A lysine lies just short of the target's C-terminus, carrying a positive charge on a long, flexible side chain. It belongs to a bacterial DUF2442 domain-containing protein, paired here with an antibody Fv.

Target: MNPRVKDVKPNQDYTITLTFDNNEVKIFDMKPYLNKGIFEELNDINLFNTVKPFLGSIQWKNGQDLCPDTLYLDSKSLTKVSS

Starting Fv: VH: EVQLQESGPSLVKPSQTLSLTCSVTGDSVTSYLWSWIRKFPGNKLEYMGYIDFDGDTHYHPSLKSRISITRDTSKNQYYLQLNSVTTEDTATYYCASEDDLVWGAGTTVTVSS VL: DIVLTQSPATLSVTPGDSVSLSCRASQSVEFDLHWYQQKSHESPRLLIKYASTRASGIPSRFSGSGSGTDFTLSINSVETEDFGMYFCQQSLYEIDTFGGGTKLEIK

A model of the two together, with the target as the first chain:
């Protein structure tokens, strides 16, 4: 099972900074999702900024969420784990 | 799609500095992590180090005294310098995107007098 | 340093056989283990990322499994183009490490 999200920070450019439970920090780009169905509302930056950690993934105030595996596998690394 | 291409000399004399360039298209060298990897004769791979989005560098401990990774954001390129080379530095050198797991085509460098 | 040990070193098979290649890490790398194919004079070709996710364009006969310290690459019904070298890579810890490789060759 891939690492799960324990913290999230929304960014002004519609990316989100994710901290995973193995302490990796990654950045996920939401822009490809903003023209797709329930995610279209997230073009409102005030709604986008409501994102919180939720059950190992993330969720916005109006209930939009993403698969936790998608968040891990499709994010790009900002840090690595010290050995 | 990110693409990487190595360039530089194919022959370097012992004690000289090996200098290679990685040209990146499809993403910015100021984003994420960009690495250098080499493959020795005999197929052993060694991760040499990377430069992160802030420009900080992280090197394999065995190379720290001789290696430098730098970048030029205006050209969207990053560079490898390896000082004081010996014949043991003969290898195929690759640049790579750490997160996309995409490698360049590789450039073979021979260290010989 | 995280040591990745690949076994077997060489695997001789007939096209149509199914095979499994092993990569064992000296300590847990969680899911941050990737598999590559490399043929002579080519750059490595990513097959599997993060233990089990096939890279774009990779045939379904390739699959990956495992987590922590024990990882397997499986090839169901080997085809003639599959012969070559296979490497694993861990990317969890600050300096990535690679396995020594498994050569898949025709019997």
């Amino acid at each position: 099972m891939n690492p799960r999200v324990k913290d999230v920070k929304p960014n002004q450019d519609y990316t989100i900074t994710l901290t995973f439970d193995n302490n990796e920090v990654k950045i996920f780009d939401m822009k490809p999702y903003l023209n797709k169905g329930i995610f279209e509302e997230l073009n409102d930056i005030n709604l986008f900024n409501t994102v919180k950690p939720f059950l190992g993934s993330i969720q916005w105030k109006n209930g939009q969420d993403l698969c936790p595996d998608t968040l891990y596998l499709d994010s790009k690394s900002l840090t690595k784990v010290s050995s | 799609e990110v693409q990487l291409q190595e360039s530089g000399p194919s022959l370097v004399k012992p004690s000289q500095t090996l200098s290679l360039t990685c040209s990146v298209t499809g993403d910015s060298v100021t984003s994420y992590l960009w690495s250098w990897i080499r493959k020795f004769p005999g197929n052993k791979l060694e991760y040499m180090g990377y430069i992160d989005f802030d420009g900080d560098t992280h090197y394999h401990p065995s190379l720290k005294s001789r290696i430098s990774i730098t970048r030029d954001t205006s050209k969207n390129q990053y560079y490898l310098q390896l000082n004081s080379v010996t014949t043991e530095d003969t290898a195929t050198y690759y640049c790579a995107s750490e997160d996309d797991l995409v490698w360049g085509a590789g450039t073979t460098v021979t260290v010989s007098s | 340093d995280i040591v990745l040990t690949q076994s077997p070193a060489t695997l001789s098979v007939t096209p149509g056989d199914s095979v499994s290649l092993s990569c064992r890490a000296s300590q847990s790398v969680e899911f941050d283990l990737h598999w590559y194919q490399q043929k002579s004079h080519e750059s490595p070709r990513l097959l599997i990322k993060y233990a089990s996710t096939r890279a774009s364009g990779i045939p379904s006969r390739f699959s990956g499994s495992g987590s922590g310290t024990d990882f397997t690459l499986s090839i169901n019904s080997v085809e003639t183009e599959d012969f070559g070298m296979y490497f694993c890579q861990q990317s969890l810890y600050e300096i990535d490490t690679f396995g020594g490789g498994t050569k898949l060759e025709i019997k």

Structures and outcomes alike are computed, so each verdict reflects a predicted interface and no laboratory measurement. H: and L: mark the antibody's heavy and light chains, each numbered sequentially, and target residues carry no prefix. The starting design, our first running best, has no reliably predicted pose.

## Mutant 1: two glutamates

Replacing H:Tyr32 to Glu and L:Leu92 to Glu gives a mutant that underperforms the start in silico. Both replacements put negative charge where a ring or hydrocarbon side chain stood, in CDR-H1 and CDR-L3. Neither design docks convincingly, so contacts cannot explain the drop.

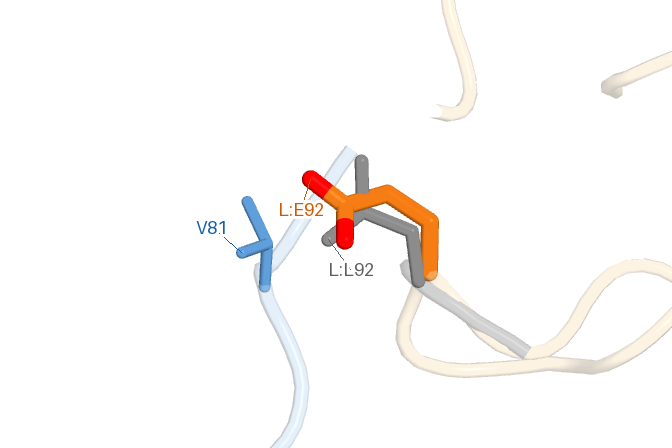
L:Leu92 to Glu near Val81, with the old binder laid onto the new pose; in close-ups the old side chain is gray, the new one orange and target residues blue. Dashes in these pictures mark polar contacts in a single prediction; a bond that most other predictions lack is treated as absent in the text.

## Mutant 2: removing a hydroxyl

H:Tyr32 to Phe performs about level with the start. The ring stays and only its hydroxyl goes, but with the pose still uncertain, this says little about what the position needs.

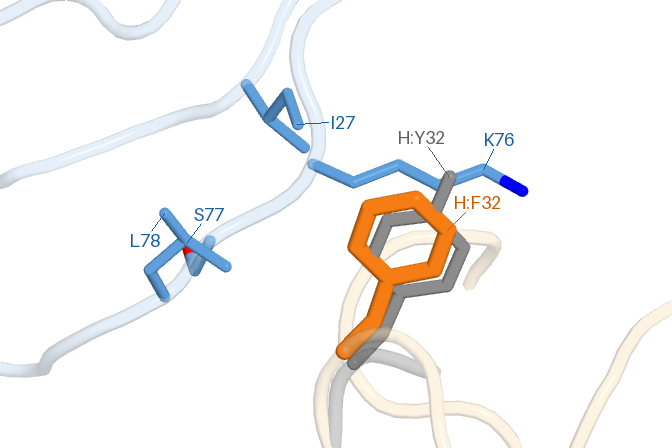
H:Tyr32 to Phe, with Ile27, Lys76, Ser77 and Leu78.

## Mutant 3: glutamine and methionine

L:Phe31 to Gln with L:Leu92 to Met makes no clear difference. A polar amide in CDR-L1 and a more flexible hydrophobic chain in CDR-L3 still yield no dependable pose.

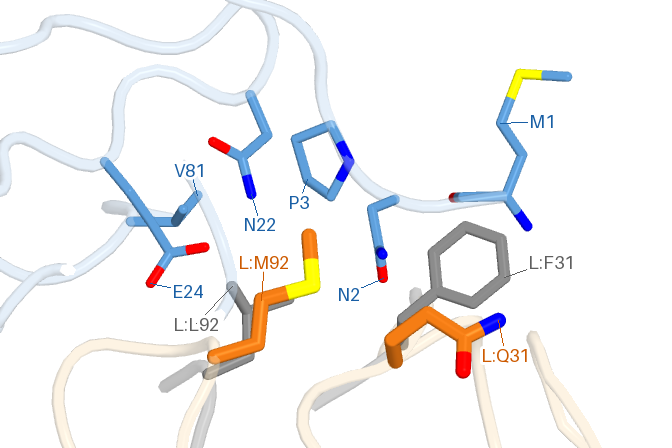
L:Phe31 to Gln and L:Leu92 to Met, with Met1, Asn2, Pro3, Asn22, Glu24 and Val81.

## Mutant 4: framework and CDR-L3

With L:Lys49 to Arg and L:Ser91 to Asn, the design outperforms the start in silico. A credible pose now appears. The framework residue L:Arg49 forms a salt bridge with Asp74 and a hydrogen bond to the Leu73 backbone, while L:Asn91 only grazes Lys80.

Arginine's broad guanidinium group can serve an acid and a backbone carbonyl together, which may suit this helical patch, although the replacements are not tested separately. Both pass into the running best.

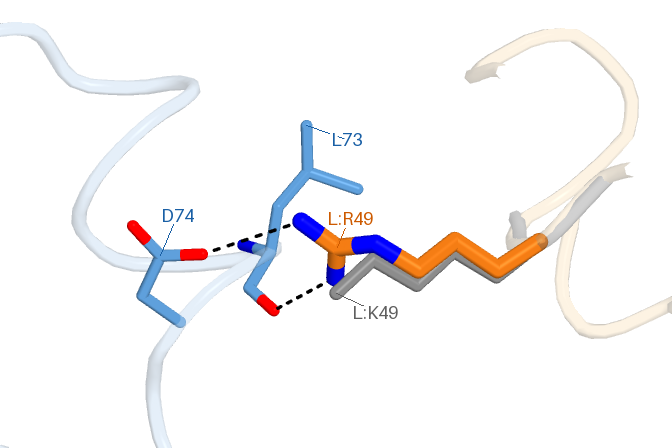
L:Lys49 to Arg, with Leu73 and Asp74.

## Mutant 5: CDR-L2 and CDR-L3

L:Thr53 to Leu plus L:Tyr93 to Asp underperforms the running best by a wide margin. L:Thr53 has only a glancing contact with Leu73, whereas L:Tyr93 lies against Val81, Ser82 and Ser83 and makes a backbone hydrogen bond with Lys80. The mutant has no reliable pose. A small acid may cover the target's tail poorly, but the leucine could also be responsible.

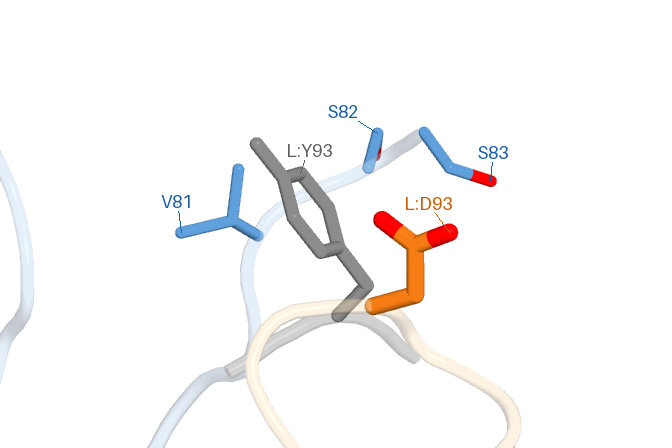
L:Tyr93 to Asp near Val81, Ser82 and Ser83, with the mutant laid onto the earlier pose.

## Mutant 6: one ring out, another in

Combining H:Phe53 to Ala with L:Asp32 to Tyr underperforms heavily. In the running best, H:Phe53 of CDR-H2 rests on Leu78, and L:Asp32 hydrogen-bonds to Tyr72 despite sitting near the like-charged Glu24. The pose becomes uncertain, perhaps because alanine gives up hydrophobic contact, because tyrosine crowds a polar site, or both.

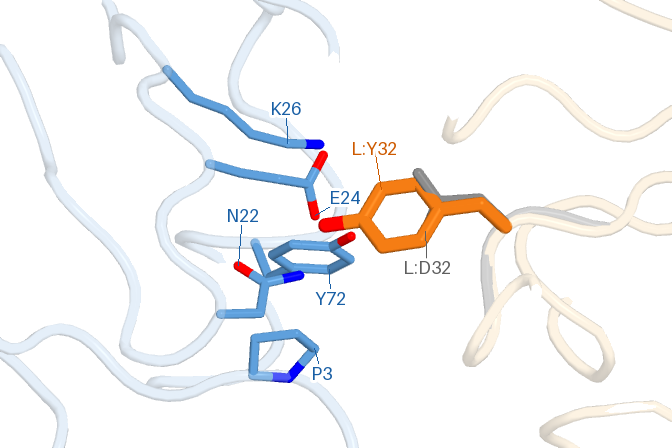
L:Asp32 to Tyr near Asn22, Glu24, Lys26 and Tyr72, with the mutant laid onto the earlier pose.

## Mutant 7: two tyrosines

The pair H:Tyr32 to Met and L:Tyr93 to Arg underperforms in silico. H:Tyr32 normally lies against Ile27 and Lys76, and L:Tyr93 along the target's tail. With flexible chains in place of both flat rings, the model finds no trustworthy pose, and the loss cannot be assigned to either alone.

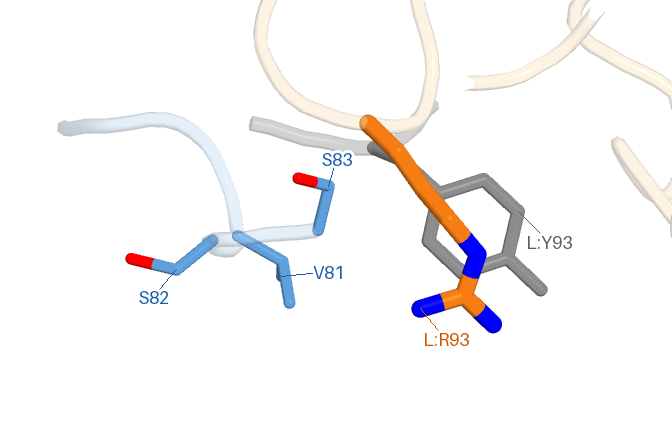
L:Tyr93 to Arg, with Val81, Ser82 and Ser83.

## Mutant 8: an aromatic in CDR-L3

L:Glu94 to Phe roughly matches the running best. The backbone-to-backbone hydrogen bond with Val81 survives, and packing against Lys80 replaces a backbone hydrogen bond to it. Nearby, L:Asn91 gains a bond to Lys80 as L:Tyr93 loses one, and L:Glu30 and L:Leu92 give up some packing. The position seems tolerant, perhaps because it works largely through its main chain. Glutamate stays.

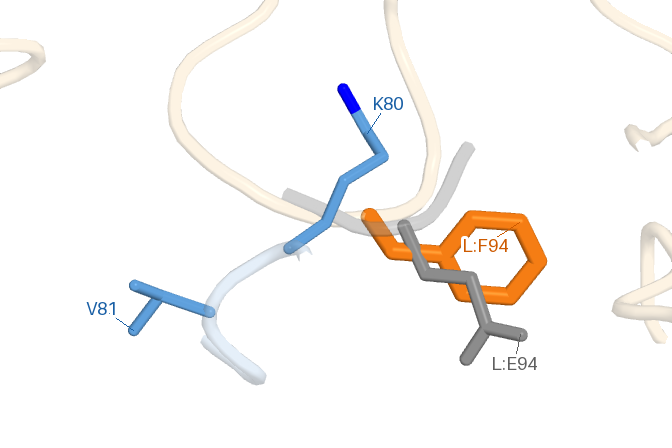
L:Glu94 to Phe, with Lys80 and Val81.

## Mutant 9: a larger ring

On its own, H:Tyr32 to Trp underperforms the running best. The tyrosine's fit against Ile27 and Lys76 gives way to an uncertain pose. Being aromatic is apparently not enough here, and the larger indole may not fit the same space.

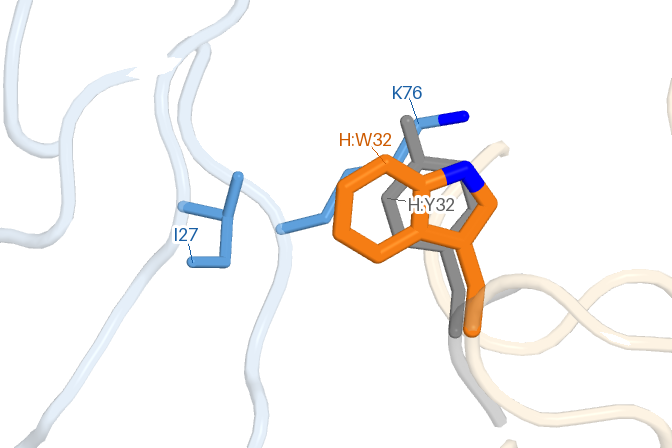
H:Tyr32 to Trp, with Ile27 and Lys76.

## Mutant 10: two aspartates

H:Asp99 to Ser together with L:Asp32 to Asn outperforms the running best by a wide margin. In CDR-H3, serine keeps the contact with Lys76 and the hydrogen bond to the Ser77 backbone, while dropping aspartate's other contacts with Ser77. L:Asn32 still bonds to Tyr72 but no longer holds a negative charge beside Glu24.

Elsewhere, H:Leu33 reaches Leu78, and H:Tyr47 and H:Glu98 gain contacts with Lys80, while L:Glu30 loses packing on Asn22 and L:Tyr93 its bond to Lys80. Relief of charge repulsion is a plausible cause of the gain, though the serine may contribute too. Both replacements carry forward.

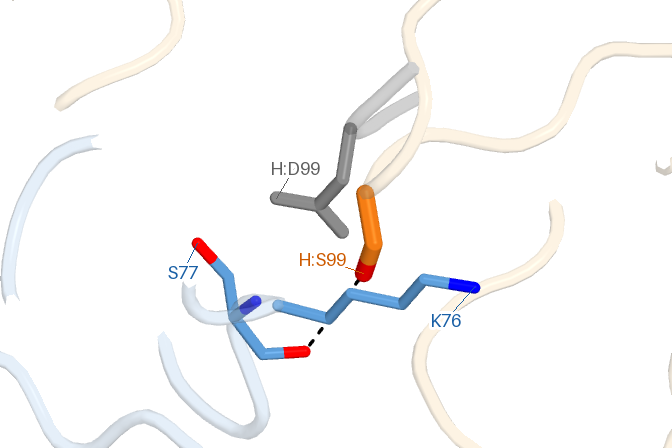
H:Asp99 to Ser, with Lys76 and Ser77.

## Mutant 11: phenylalanine in CDR-L1

A large drop follows L:Asn32 to Phe, which underperforms in silico. The ring packs against Glu24 and Val81 but cannot hydrogen-bond to Tyr72. The pose shifts, breaking bonds from L:Glu30 to Asn22 and from H:Tyr47 to Lys80, although L:Tyr93 regains its own. Together with the earlier tyrosine, this suggests that the site prefers a compact polar side chain.

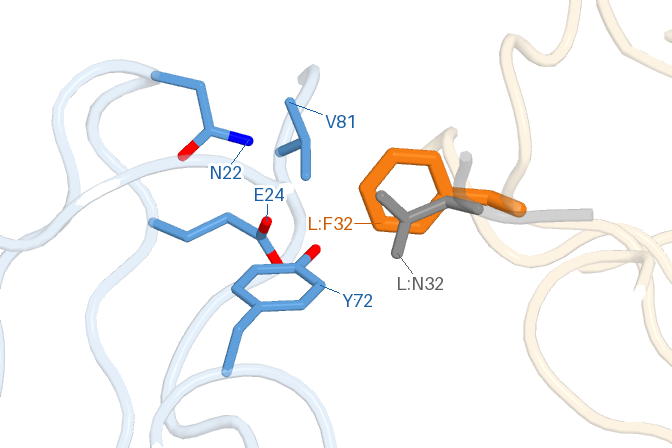
L:Asn32 to Phe, with Asn22, Glu24, Tyr72 and Val81.

## Mutant 12: aspartate in CDR-L1

L:Phe31 to Asp also underperforms badly. Phenylalanine covers Met1 and Asn2, which the short aspartate scarcely reaches, and H:Tyr47 loses its bond to Lys80. Lost coverage of the target's N-terminus may explain the result, and another acid beside L:Glu30 may add to the cost.

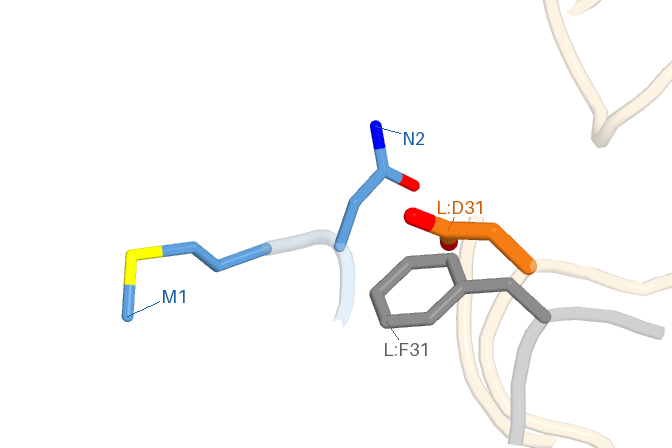
L:Phe31 to Asp, with Met1 and Asn2.

## Mutant 13: two hydrophobic side chains

H:Ser99 to Leu with L:Arg49 to Phe falls far short, strongly underperforming the running best. The antibody adopts a different pose, in which H:Leu99 touches Val25 instead of Lys76 and Ser77, and L:Phe49 finds no stable partner. Neither side chain can form hydrogen bonds or a salt bridge, so the original pose probably loses polar anchors on both chains.

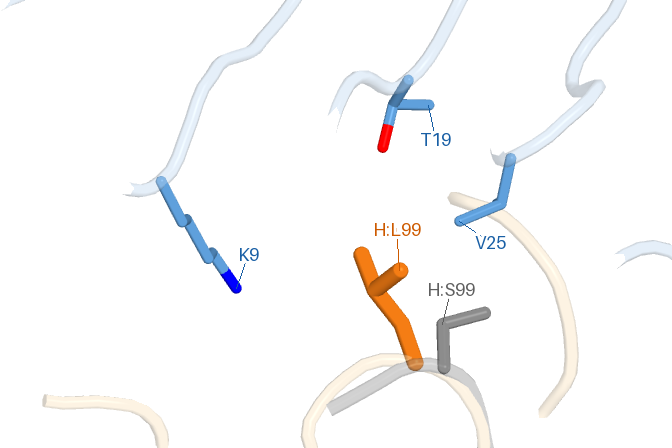
H:Ser99 to Leu near Lys9, Thr19 and Val25, with the old binder laid onto the new pose.

## Mutant 14: shorter side chains

H:Glu98 to Asp and L:Tyr93 to Val together perform on a par with the running best. The shorter acid keeps the salt bridge with Lys80 but loses the packing, and valine touches only Ser83 of the tail. L:Asn91 and L:Glu94 gain contacts with Lys80 as H:Tyr47 loses its bond, which may balance out. A ring at L:93 thus appears dispensable in this setting. Neither replacement is kept.

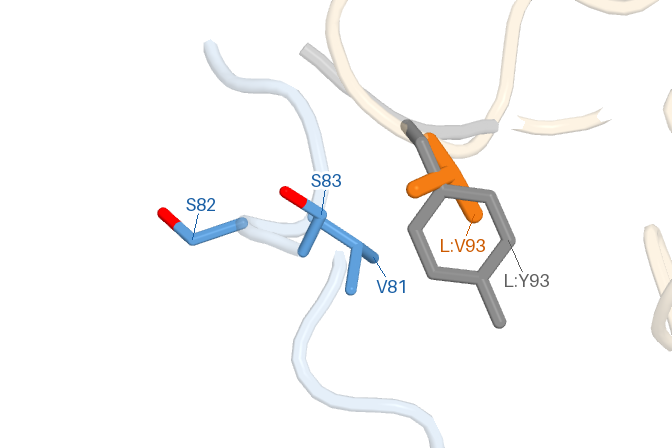
L:Tyr93 to Val, with Val81, Ser82 and Ser83.

## Mutant 15: both CDR3 loops

The mutant bearing H:Ser99 to Phe and L:Leu92 to Arg underperforms by a large margin. H:Phe99 lies against Ser77 and Lys80 but lacks serine's hydrogen bond and its contact with Lys76. L:Arg92 keeps the backbone pairing and packing with Val81, yet loses leucine's contact with Glu24.

The bonds from L:Asn32 to Tyr72 and H:Tyr47 to Lys80 vanish as well. Bulk at H:99 is a suspect, as in mutant 13, but both times a second replacement accompanies it.

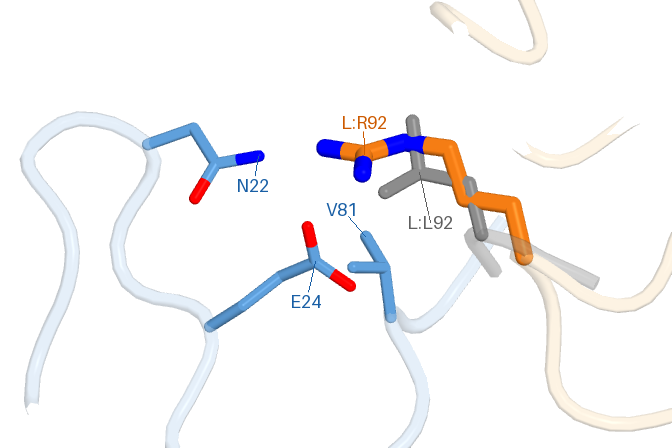
L:Leu92 to Arg, with Asn22, Glu24 and Val81.

## Mutant 16: arginine in CDR-L1

L:Phe31 to Arg outperforms the running best in silico and is kept. Arginine preserves the packing against Met1 and Asn2 and adds a hydrogen bond to Asn2, suggesting that reach combined with a polar tip suits this spot. Glutamine made no clear difference here, but in a design without a settled pose. H:Tyr47 again loses its bond to Lys80, so that bond seems inessential.

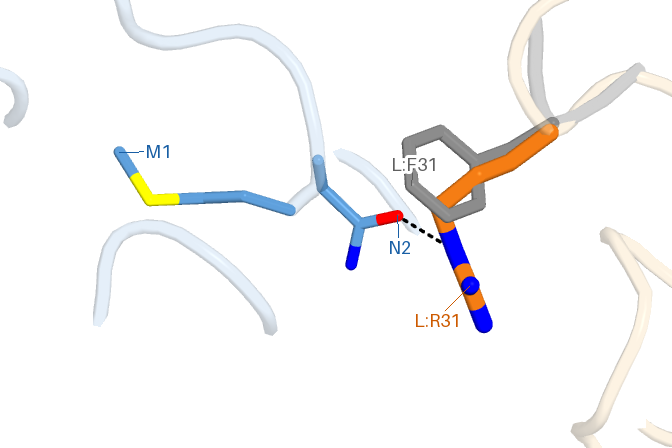
L:Phe31 to Arg, with Met1 and Asn2.

## What the target asks of a binder

Mutant 16 is the overall best, far outperforming the start in silico with a confidently predicted interface. It carries H:Asp99 to Ser, L:Phe31 to Arg, L:Asp32 to Asn, L:Lys49 to Arg and L:Ser91 to Asn.

Final Fv: VH: EVQLQESGPSLVKPSQTLSLTCSVTGDSVTSYLWSWIRKFPGNKLEYMGYIDFDGDTHYHPSLKSRISITRDTSKNQYYLQLNSVTTEDTATYYCASESDLVWGAGTTVTVSS VL: DIVLTQSPATLSVTPGDSVSLSCRASQSVERNLHWYQQKSHESPRLLIRYASTRASGIPSRFSGSGSGTDFTLSINSVETEDFGMYFCQQNLYEIDTFGGGTKLEIK

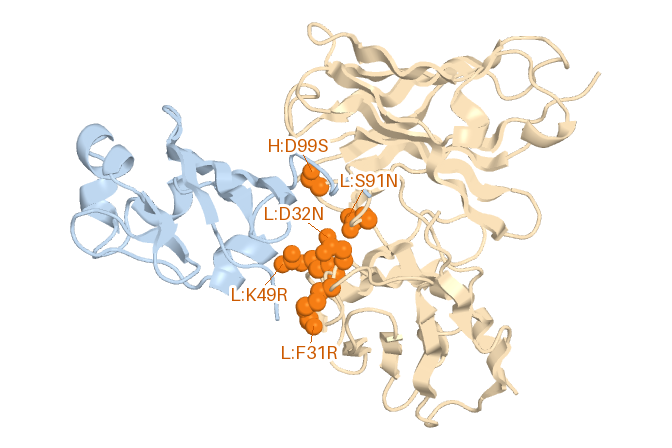
The whole final complex, with the target pale blue, the binder pale orange and side chains that differ from the start as orange spheres.

The predictions favor acids facing the lysines of the C-terminal loop: H:Glu98 and L:Asp96 for Lys80, and H:Asp27 and H:Asp100 for Lys76. Around these salt bridges, H:Tyr32 packs against Ile27 and Lys76, H:Tyr50 against Lys80, and H:Leu33 and H:Phe53 against Leu78. L:Leu92 pairs with the Val81 backbone, and L:Tyr50 covers Tyr72 and Leu73 while bonding to Lys26.

The modelled interface also favors arginine at L:49 for Asp74, a long hydrogen-bond donor at L:31 for Met1 and Asn2, a compact neutral amide at L:32 for Tyr72, and a small polar residue at H:99 for Ser77. L:93 and L:94 allow some variation.

The clearest things to avoid, by these predictions, are phenylalanine at L:32, aspartate at L:31 and tryptophan at H:32. Paired replacements also caution, less certainly, against negative charge at L:32, bulky hydrophobic residues at H:99, and charged residues at L:92 or L:93.